Mutating an antibody Fv against a TonB C-terminal domain-containing protein

The starting design was an antibody Fv that sat with its heavy chain against a helix and a neighbouring loop of the target, a TonB C-terminal domain-containing protein from Methylobacterium. Every structure and binding outcome described here was computed, and none was measured.

Target sequence: MGRLLGGIERARWGAALLLAIGLTSAAQAEPASTLRDMWGALGTCTGRIRVPQEASGSEVTVLFTMRRDGSLQGRPRITHSRLVGDEAARRDFVAAALAALAACFPLPITEGLGGAVAGRPIRYRITSGTRGA

Starting design: VH: EVQLQESGPSLVKPSQTLSLTCSVTGDSIDWGVYSWIRKFPGNKLEYMGYIVWDDKTLYHPSLKSRISITRDTSKNQYYLQLNSVTTEDTATYYCARNDRQYWGQGTSVTVSS VL: DIVLTQSPATLSVTPGDSVSLSCRASQSVGGMLHWYQQKSHESPRLLIKYASFRASGIPSRFSGSGSGTDFTLSINSVETEDFGMYFCQQKGYLPFTFGGGTKLEIK

The two are predicted to dock like this:
Amino acid sequence: MGRLLGGIERARWGAALLLAIGLTSAAQAEPASTLRDMWGALGTCTGRIRVPQEASGSEVTVLFTMRRDGSLQGRPRITHSRLVGDEAARRDFVAAALAALAACFPLPITEGLGGAVAGRPIRYRITSGTRGA
Amino acid sequence: EVQLQESGPSLVKPSQTLSLTCSVTGDSIDWGVYSWIRKFPGNKLEYMGYIVWDDKTLYHPSLKSRISITRDTSKNQYYLQLNSVTTEDTATYYCARNDRQYWGQGTSVTVSS
Amino acid sequence: DIVLTQSPATLSVTPGDSVSLSCRASQSVGGMLHWYQQKSHESPRLLIKYASFRASGIPSRFSGSGSGTDFTLSINSVETEDFGMYFCQQKGYLPFTFGGGTKLEIK
């Protein structure tokens, strides 16, 4: 409950919002300039980890910090997990979740947002989802 | 600038183990995602697997019984080992970092008697 | 495994033409689709990530669109350096899979 001042925490946000723009322009997506943009970018980049239905329901919360330029500062750490499935499924989900997060960085952010978030702990939850259900 | 370079044998006999090295320069491999991808004759690409920090790995299910990806952070290298190769493993092998933002030049491996 | 079907297999064009390359997934991958270019004797080069975001250093004549199962790479006014192979790759489901490629060649 009391982590809002010392860190930034957000549930994963789905990528569909960015894809629904339907623009005819060839413009590349802009760097994130607000916390809302940042959560959207992380949601687009990480997505849900797609697993068989019997392994669905897994989640990890990862703690990380960023530099002003949007790169990761240090190694992300798992601070909470709820893992479903046999040992292989649990291991595969964790590896996939960490890989999905790492692939987001450097996160495209403006200098203004970078200044606001640099060095601050961020908690981000990554979940499994079912295939195409 | 991050650069990746594959090295290893260009010819391996069937039933032997293929061992490849990816040497990384321009940044430490202490953390990140490090992948192996191969391209078969006919331009078919296959994602073989990856290793993340803390040495967790994820492998293509069809390769799981014979693939190993490891790393040595003191040498800034990571490795592919593929056991019991057949002629179907003939391919160009690429190493890649951070979900394929940085690719090596590739190394051609032929499996033949 | 998710099958990505790219069409056409070969696309012959004159420099200056605008083209669209198709990638269709056997089931929804949301926005988790990447596009790569590979020229002869070179390593693959990431063009578009997450269906619509150009990778760093990629010219604005390249753009991507689509979600779910149907994805398009568009090249507005093809240049001579654009000829080569184009692959889509999905990251929504393990194992990650690639399409069979589209060869863009000079007419």

Numbering runs sequentially along each chain, and antibody residues are labelled heavy or light. Heavy V33, Y50, V52, K56, L58 and D99 lined the target's alanine-rich helix between D92 and A103, and heavy K64 formed a salt bridge with target D92. Heavy W31 and W53 lay where that helix met the loop around target R75. Light Y50, F53 and Y93 reached target C45, A29 and R50, respectively. Each round was built on and compared with the baseline, the best design up to that point.

Round 1 introduced light M32K in CDR-L1, where the methionine had only grazed target T44, C45 and T46. With this mutation, predicted binding improved, and the variant became the baseline. In a shifted pose, the lysine rested against target C45 and hydrogen-bonded to the backbone of C45 and T46, while heavy D99 gained contact with target A102. Lysine can donate hydrogen bonds to exposed carbonyls, which a methionine side chain cannot, and this probably helped.

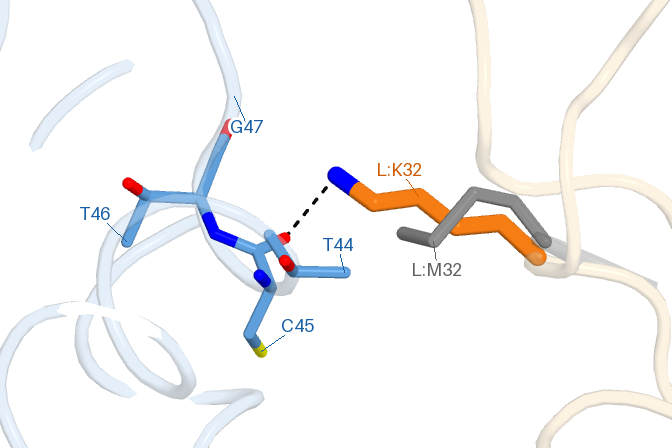
Light M32K near target T44, C45, T46 and G47, with the old binder laid onto the new pose, the old side chain gray, the new one orange and target residues blue. The close-ups each come from a single predicted structure, whose polar contacts are dashed; a bond that most other predictions lack is treated as absent in the text.

Round 2 combined light F53I in CDR-L2 with light G92D in CDR-L3. The phenylalanine had lain against target Q28 and A29, and the glycine had no lasting contact. Carrying both mutations, the binder was predicted to interact far more strongly than the baseline, and both were kept. The pose moved, the isoleucine made no consistent contact, and the aspartate formed a salt bridge with target R50. That charge pairing was the most visible explanation, although neither mutation was tested alone.

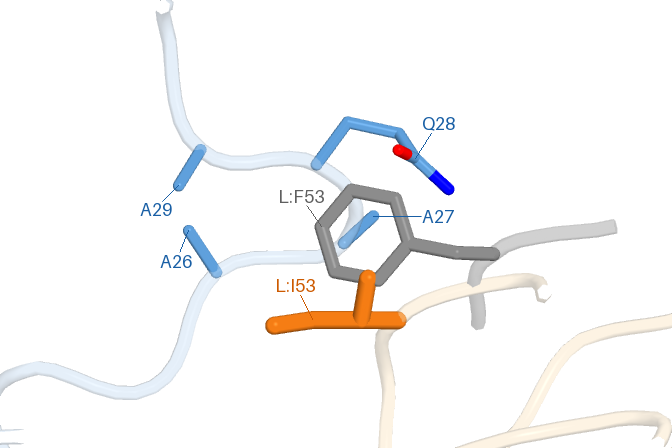
Light F53I with target A26, A27, Q28 and A29.

Round 3 tested heavy W53F in CDR-H2. The tryptophan had packed against target R75, P76, L98 and A102 and hydrogen-bonded to the P76 backbone. Following the mutation, predicted binding was greatly reduced, so the baseline stood. Phenylalanine retained only P76 and L98. Its smaller ring lacks the indole NH, so it likely gave up both coverage and a polar anchor.

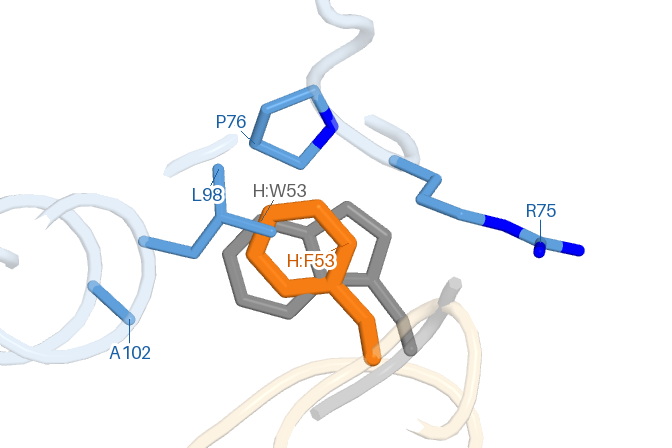
Heavy W53F with target R75, P76, L98 and A102.

Round 4 made heavy K56L in CDR-H2, where the lysine had rested on target V94 and A95. When leucine was introduced, modelled binding improved, and the mutation joined the baseline. Leucine touched the same residues, probably suiting their nonpolar surface better than a charged side chain had. The pose also adjusted, bringing heavy V52 onto target A99, heavy L58 onto target D92 and light K32 into a hydrogen bond with the target's G47 backbone.

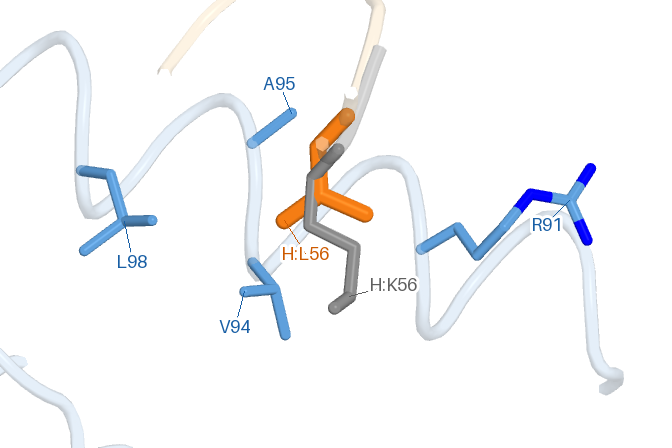
Heavy K56L with target R91, V94, A95 and L98.

Round 5 tried heavy V52P in CDR-H2, replacing a valine that contacted target A99. Carrying proline, the binder was predicted to interact far more weakly, and the mutation was dropped. The complex could not be modelled with confidence, so its contacts were unknown. Proline restricts the backbone and may have distorted the loop bearing heavy W53 and L56.

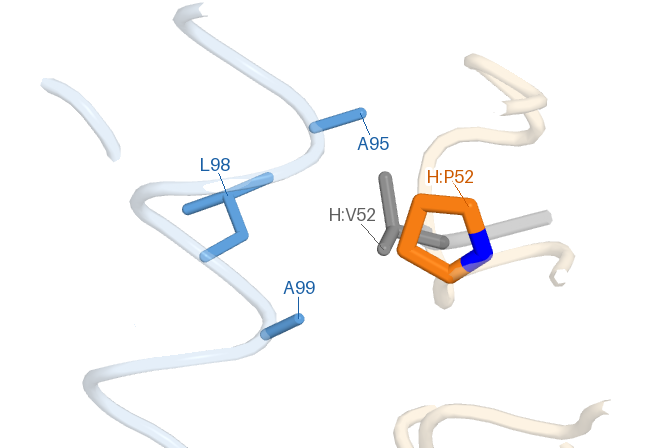
Heavy V52P with target A95, L98 and A99.

Round 6 introduced light Y93G in CDR-L3, where the tyrosine had lain against target R50. Following this change, computed binding fell sharply, and the baseline was retained. Glycine made no stable contact. An aromatic ring offers arginine a broad surface to rest on, and removing it may also have loosened the loop carrying light D92.

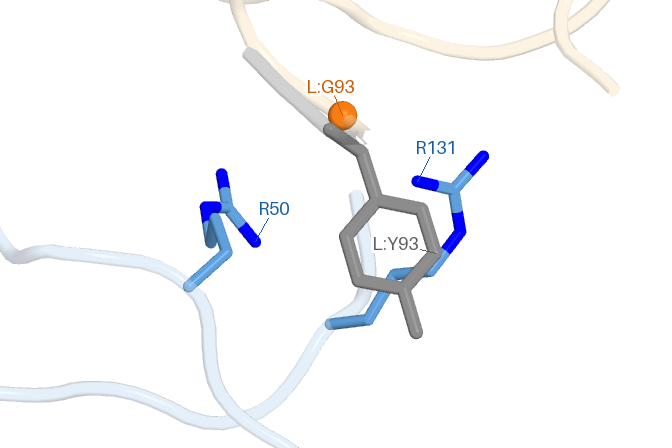
Light Y93G with target R50 and R131.

Round 7 paired heavy D30T in CDR-H1 with heavy W53F. The aspartate had brushed target R75, and the tryptophan had spanned target R75, P76, L98 and A102. When the pair was introduced, predicted binding declined steeply, and neither mutation was kept. In the shifted pose, threonine had no regular contact, while phenylalanine reached P76, L98 and A102 but lost R75 and the backbone hydrogen bond. Given round 3, heavy W53F could have explained the decline by itself.

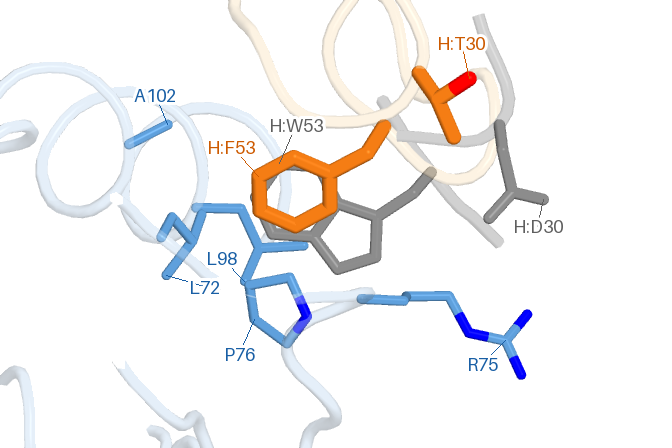
Heavy W53F and D30T with target L72, R75, P76, L98 and A102.

Round 8 applied heavy W53F alone to the present baseline, whose tryptophan still held the same contacts and its hydrogen bond to target P76. Carrying phenylalanine, the binder had a far weaker predicted interaction, so tryptophan stayed. The pose shifted, and the ring again touched only target P76 and L98. Aromatic character alone appeared insufficient here, with or without heavy K56L.

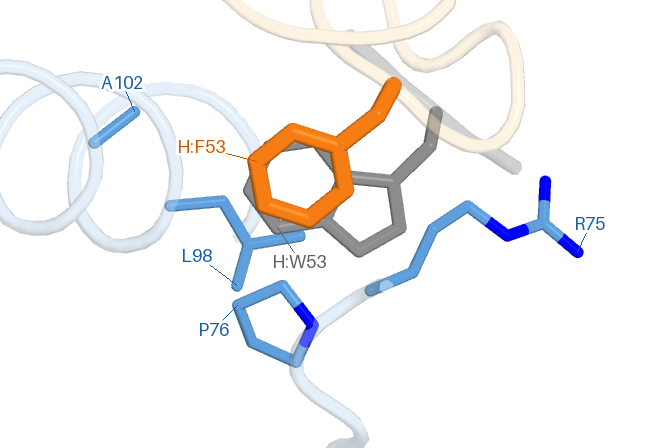
Heavy W53F with target R75, P76, L98 and A102.

Round 9 combined heavy W31S and G32N in CDR-H1. The tryptophan had covered target L72, R75 and P76, while the glycine had no persistent contact. Following both mutations, predicted binding was essentially unaltered, and the baseline remained. Serine lost those contacts, asparagine just reached target A102, and heavy W53 lost its hydrogen bond as the pose moved. Light K32 traded the target's G47 backbone for that of T46, and light Y93 picked up target R131. The contacts did not clearly explain why the losses were tolerated.

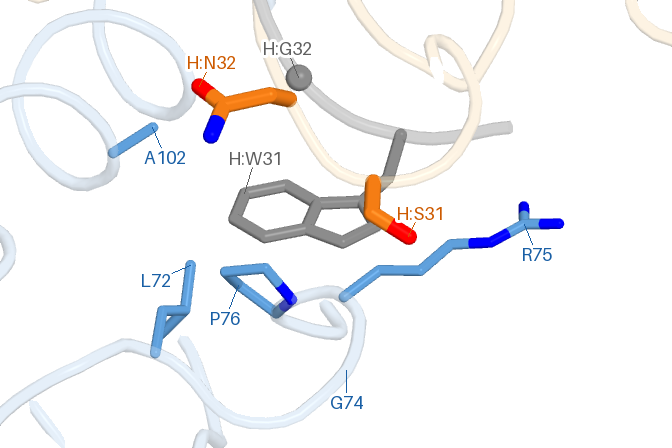
Heavy W31S and G32N with target L72, G74, R75, P76 and A102.

Round 10 tested light L94Y in CDR-L3, where the leucine had packed against target V51. When tyrosine was introduced, modelled binding declined, and the mutation was discarded. The tyrosine found no steady partner, and heavy V52 came away from target A99. The bulkier ring may have fitted poorly, giving up a hydrophobic contact with little in return.

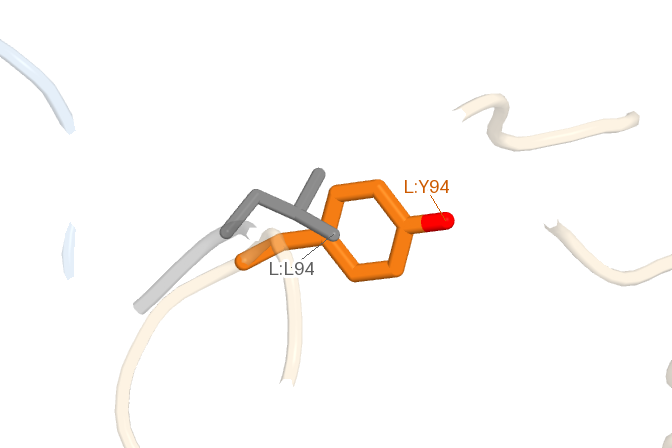
Light L94Y, with the old binder laid onto the new pose and no target residue close enough to be drawn.

Round 11 made heavy V33M in CDR-H1, replacing another valine that sat on target A99. Carrying methionine, the binder was expected to interact more weakly than the baseline, which was kept. Methionine still touched A99, but the pose shifted, separating light K32 from target G47 and light Y50 from target T44. The longer side chain perhaps sat less snugly against the helix, though those losses alone did not establish a cause.

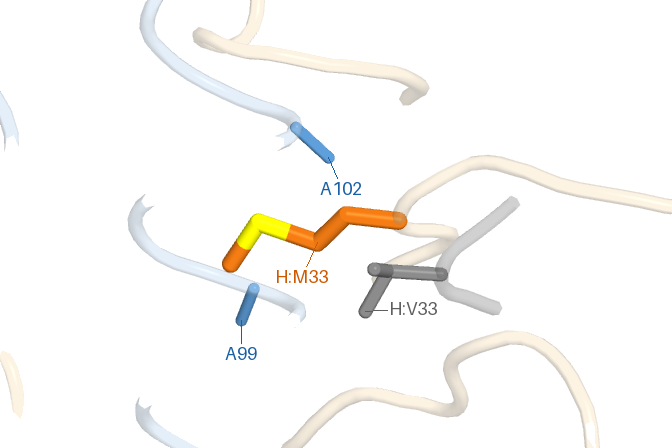
Heavy V33M with target A99 and A102.

Round 12 introduced light L94N, again replacing the leucine beside target V51. Following the mutation, computed binding was about the same, and the baseline did not change. Like tyrosine, asparagine made no lasting contact. This time, however, the pose shifted so that light Q27 and the backbone of light S28 hydrogen-bonded to target R50, which may have offset the loss.

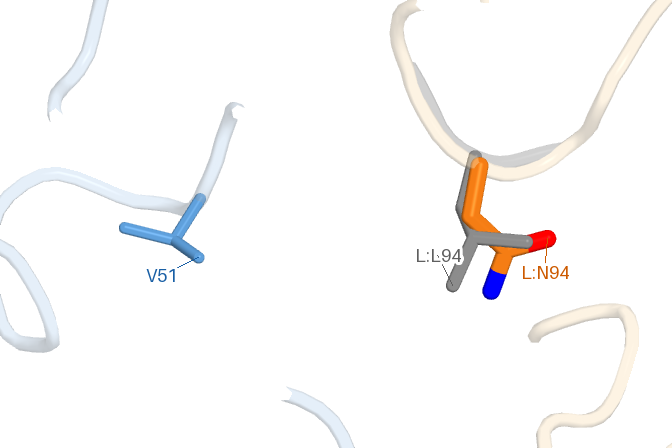
Light L94N with target V51.

Round 13 paired heavy D30T with heavy V52T. The aspartate had skimmed target R75, and the valine had contacted target A99. When both were introduced, predicted binding declined, and they were set aside. In the altered pose, heavy T30 still skimmed R75, while heavy T52 left A99 and only grazed target A95 and L98. A hydroxyl may have suited this nonpolar face poorly, but the two mutations' effects could not be separated.

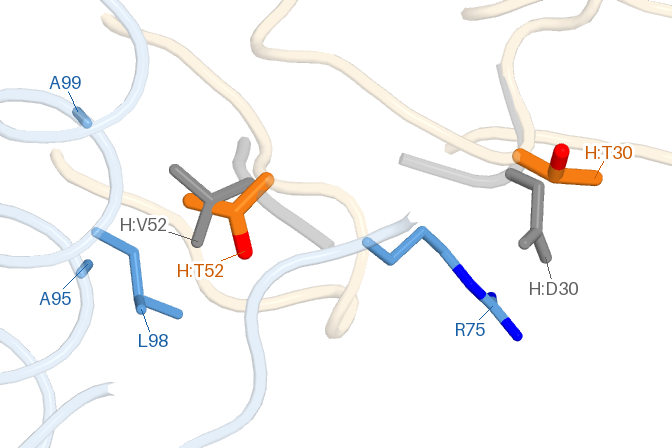
Heavy V52T and D30T with target R75, A95, L98 and A99.

Round 14 combined heavy W31S with heavy Q101D in CDR-H3. The tryptophan had covered target L72, R75 and P76, and the glutamine had no consistent contact. Carrying this pair, the binder had a weaker predicted interaction, so the baseline stood. Serine retained only R75, aspartate found no steady partner, and light D92 lost its packing against target R50 as the pose moved. Because heavy W31S had been tolerated alongside G32N, the decline could not be assigned to it alone.

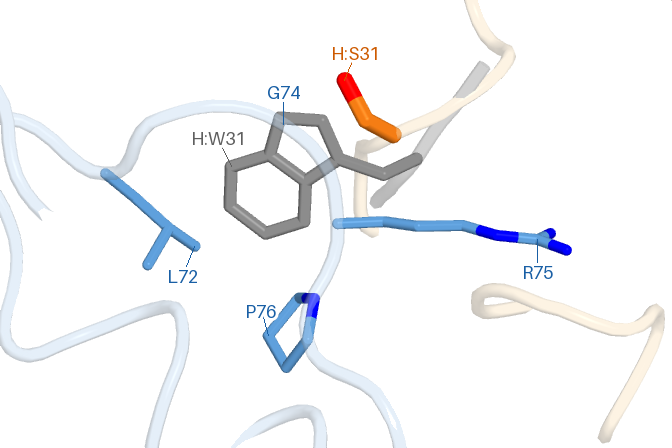
Heavy W31S with target L72, G74, R75 and P76.

The best design overall was the baseline from round 4, carrying light M32K, F53I and G92D and heavy K56L. Its interface was modelled with confidence, and it was predicted to bind far better than the start.

Final design: VH: EVQLQESGPSLVKPSQTLSLTCSVTGDSIDWGVYSWIRKFPGNKLEYMGYIVWDDLTLYHPSLKSRISITRDTSKNQYYLQLNSVTTEDTATYYCARNDRQYWGQGTSVTVSS VL: DIVLTQSPATLSVTPGDSVSLSCRASQSVGGKLHWYQQKSHESPRLLIKYASIRASGIPSRFSGSGSGTDFTLSINSVETEDFGMYFCQQKDYLPFTFGGGTKLEIK

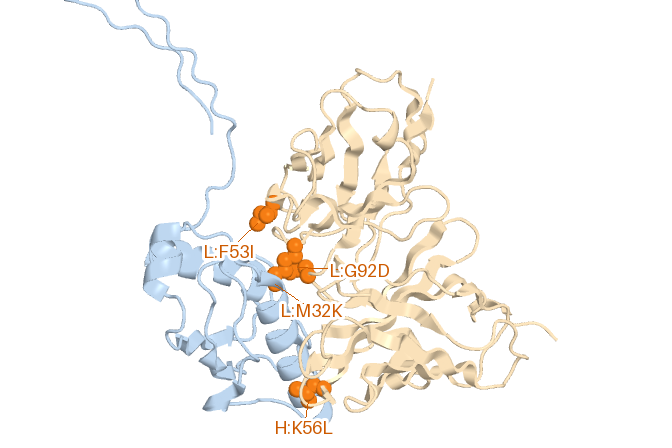
The whole final complex, with the target pale blue, the binder pale orange and side chains that differ from the start as orange spheres.

On the heavy chain, the predictions favored tryptophan at 53, bridging the target's P76 loop and its helix, and compact nonpolar side chains along that helix: valine at 33 and 52 and leucine at 56. Heavy Y50 and K64 supplied polar contacts but were never varied. On the light chain, they favored lysine at 32 beside the target backbone from C45 to G47, and an aromatic side chain at 93 against target R50. An acid at light 92, introduced together with light F53I, paired with the same arginine. Heavy W31 and light L94 appeared replaceable in some settings. The predictions argued most strongly against phenylalanine at heavy 53, proline at heavy 52 and glycine at light 93, and also against added bulk at heavy 33 or light 94.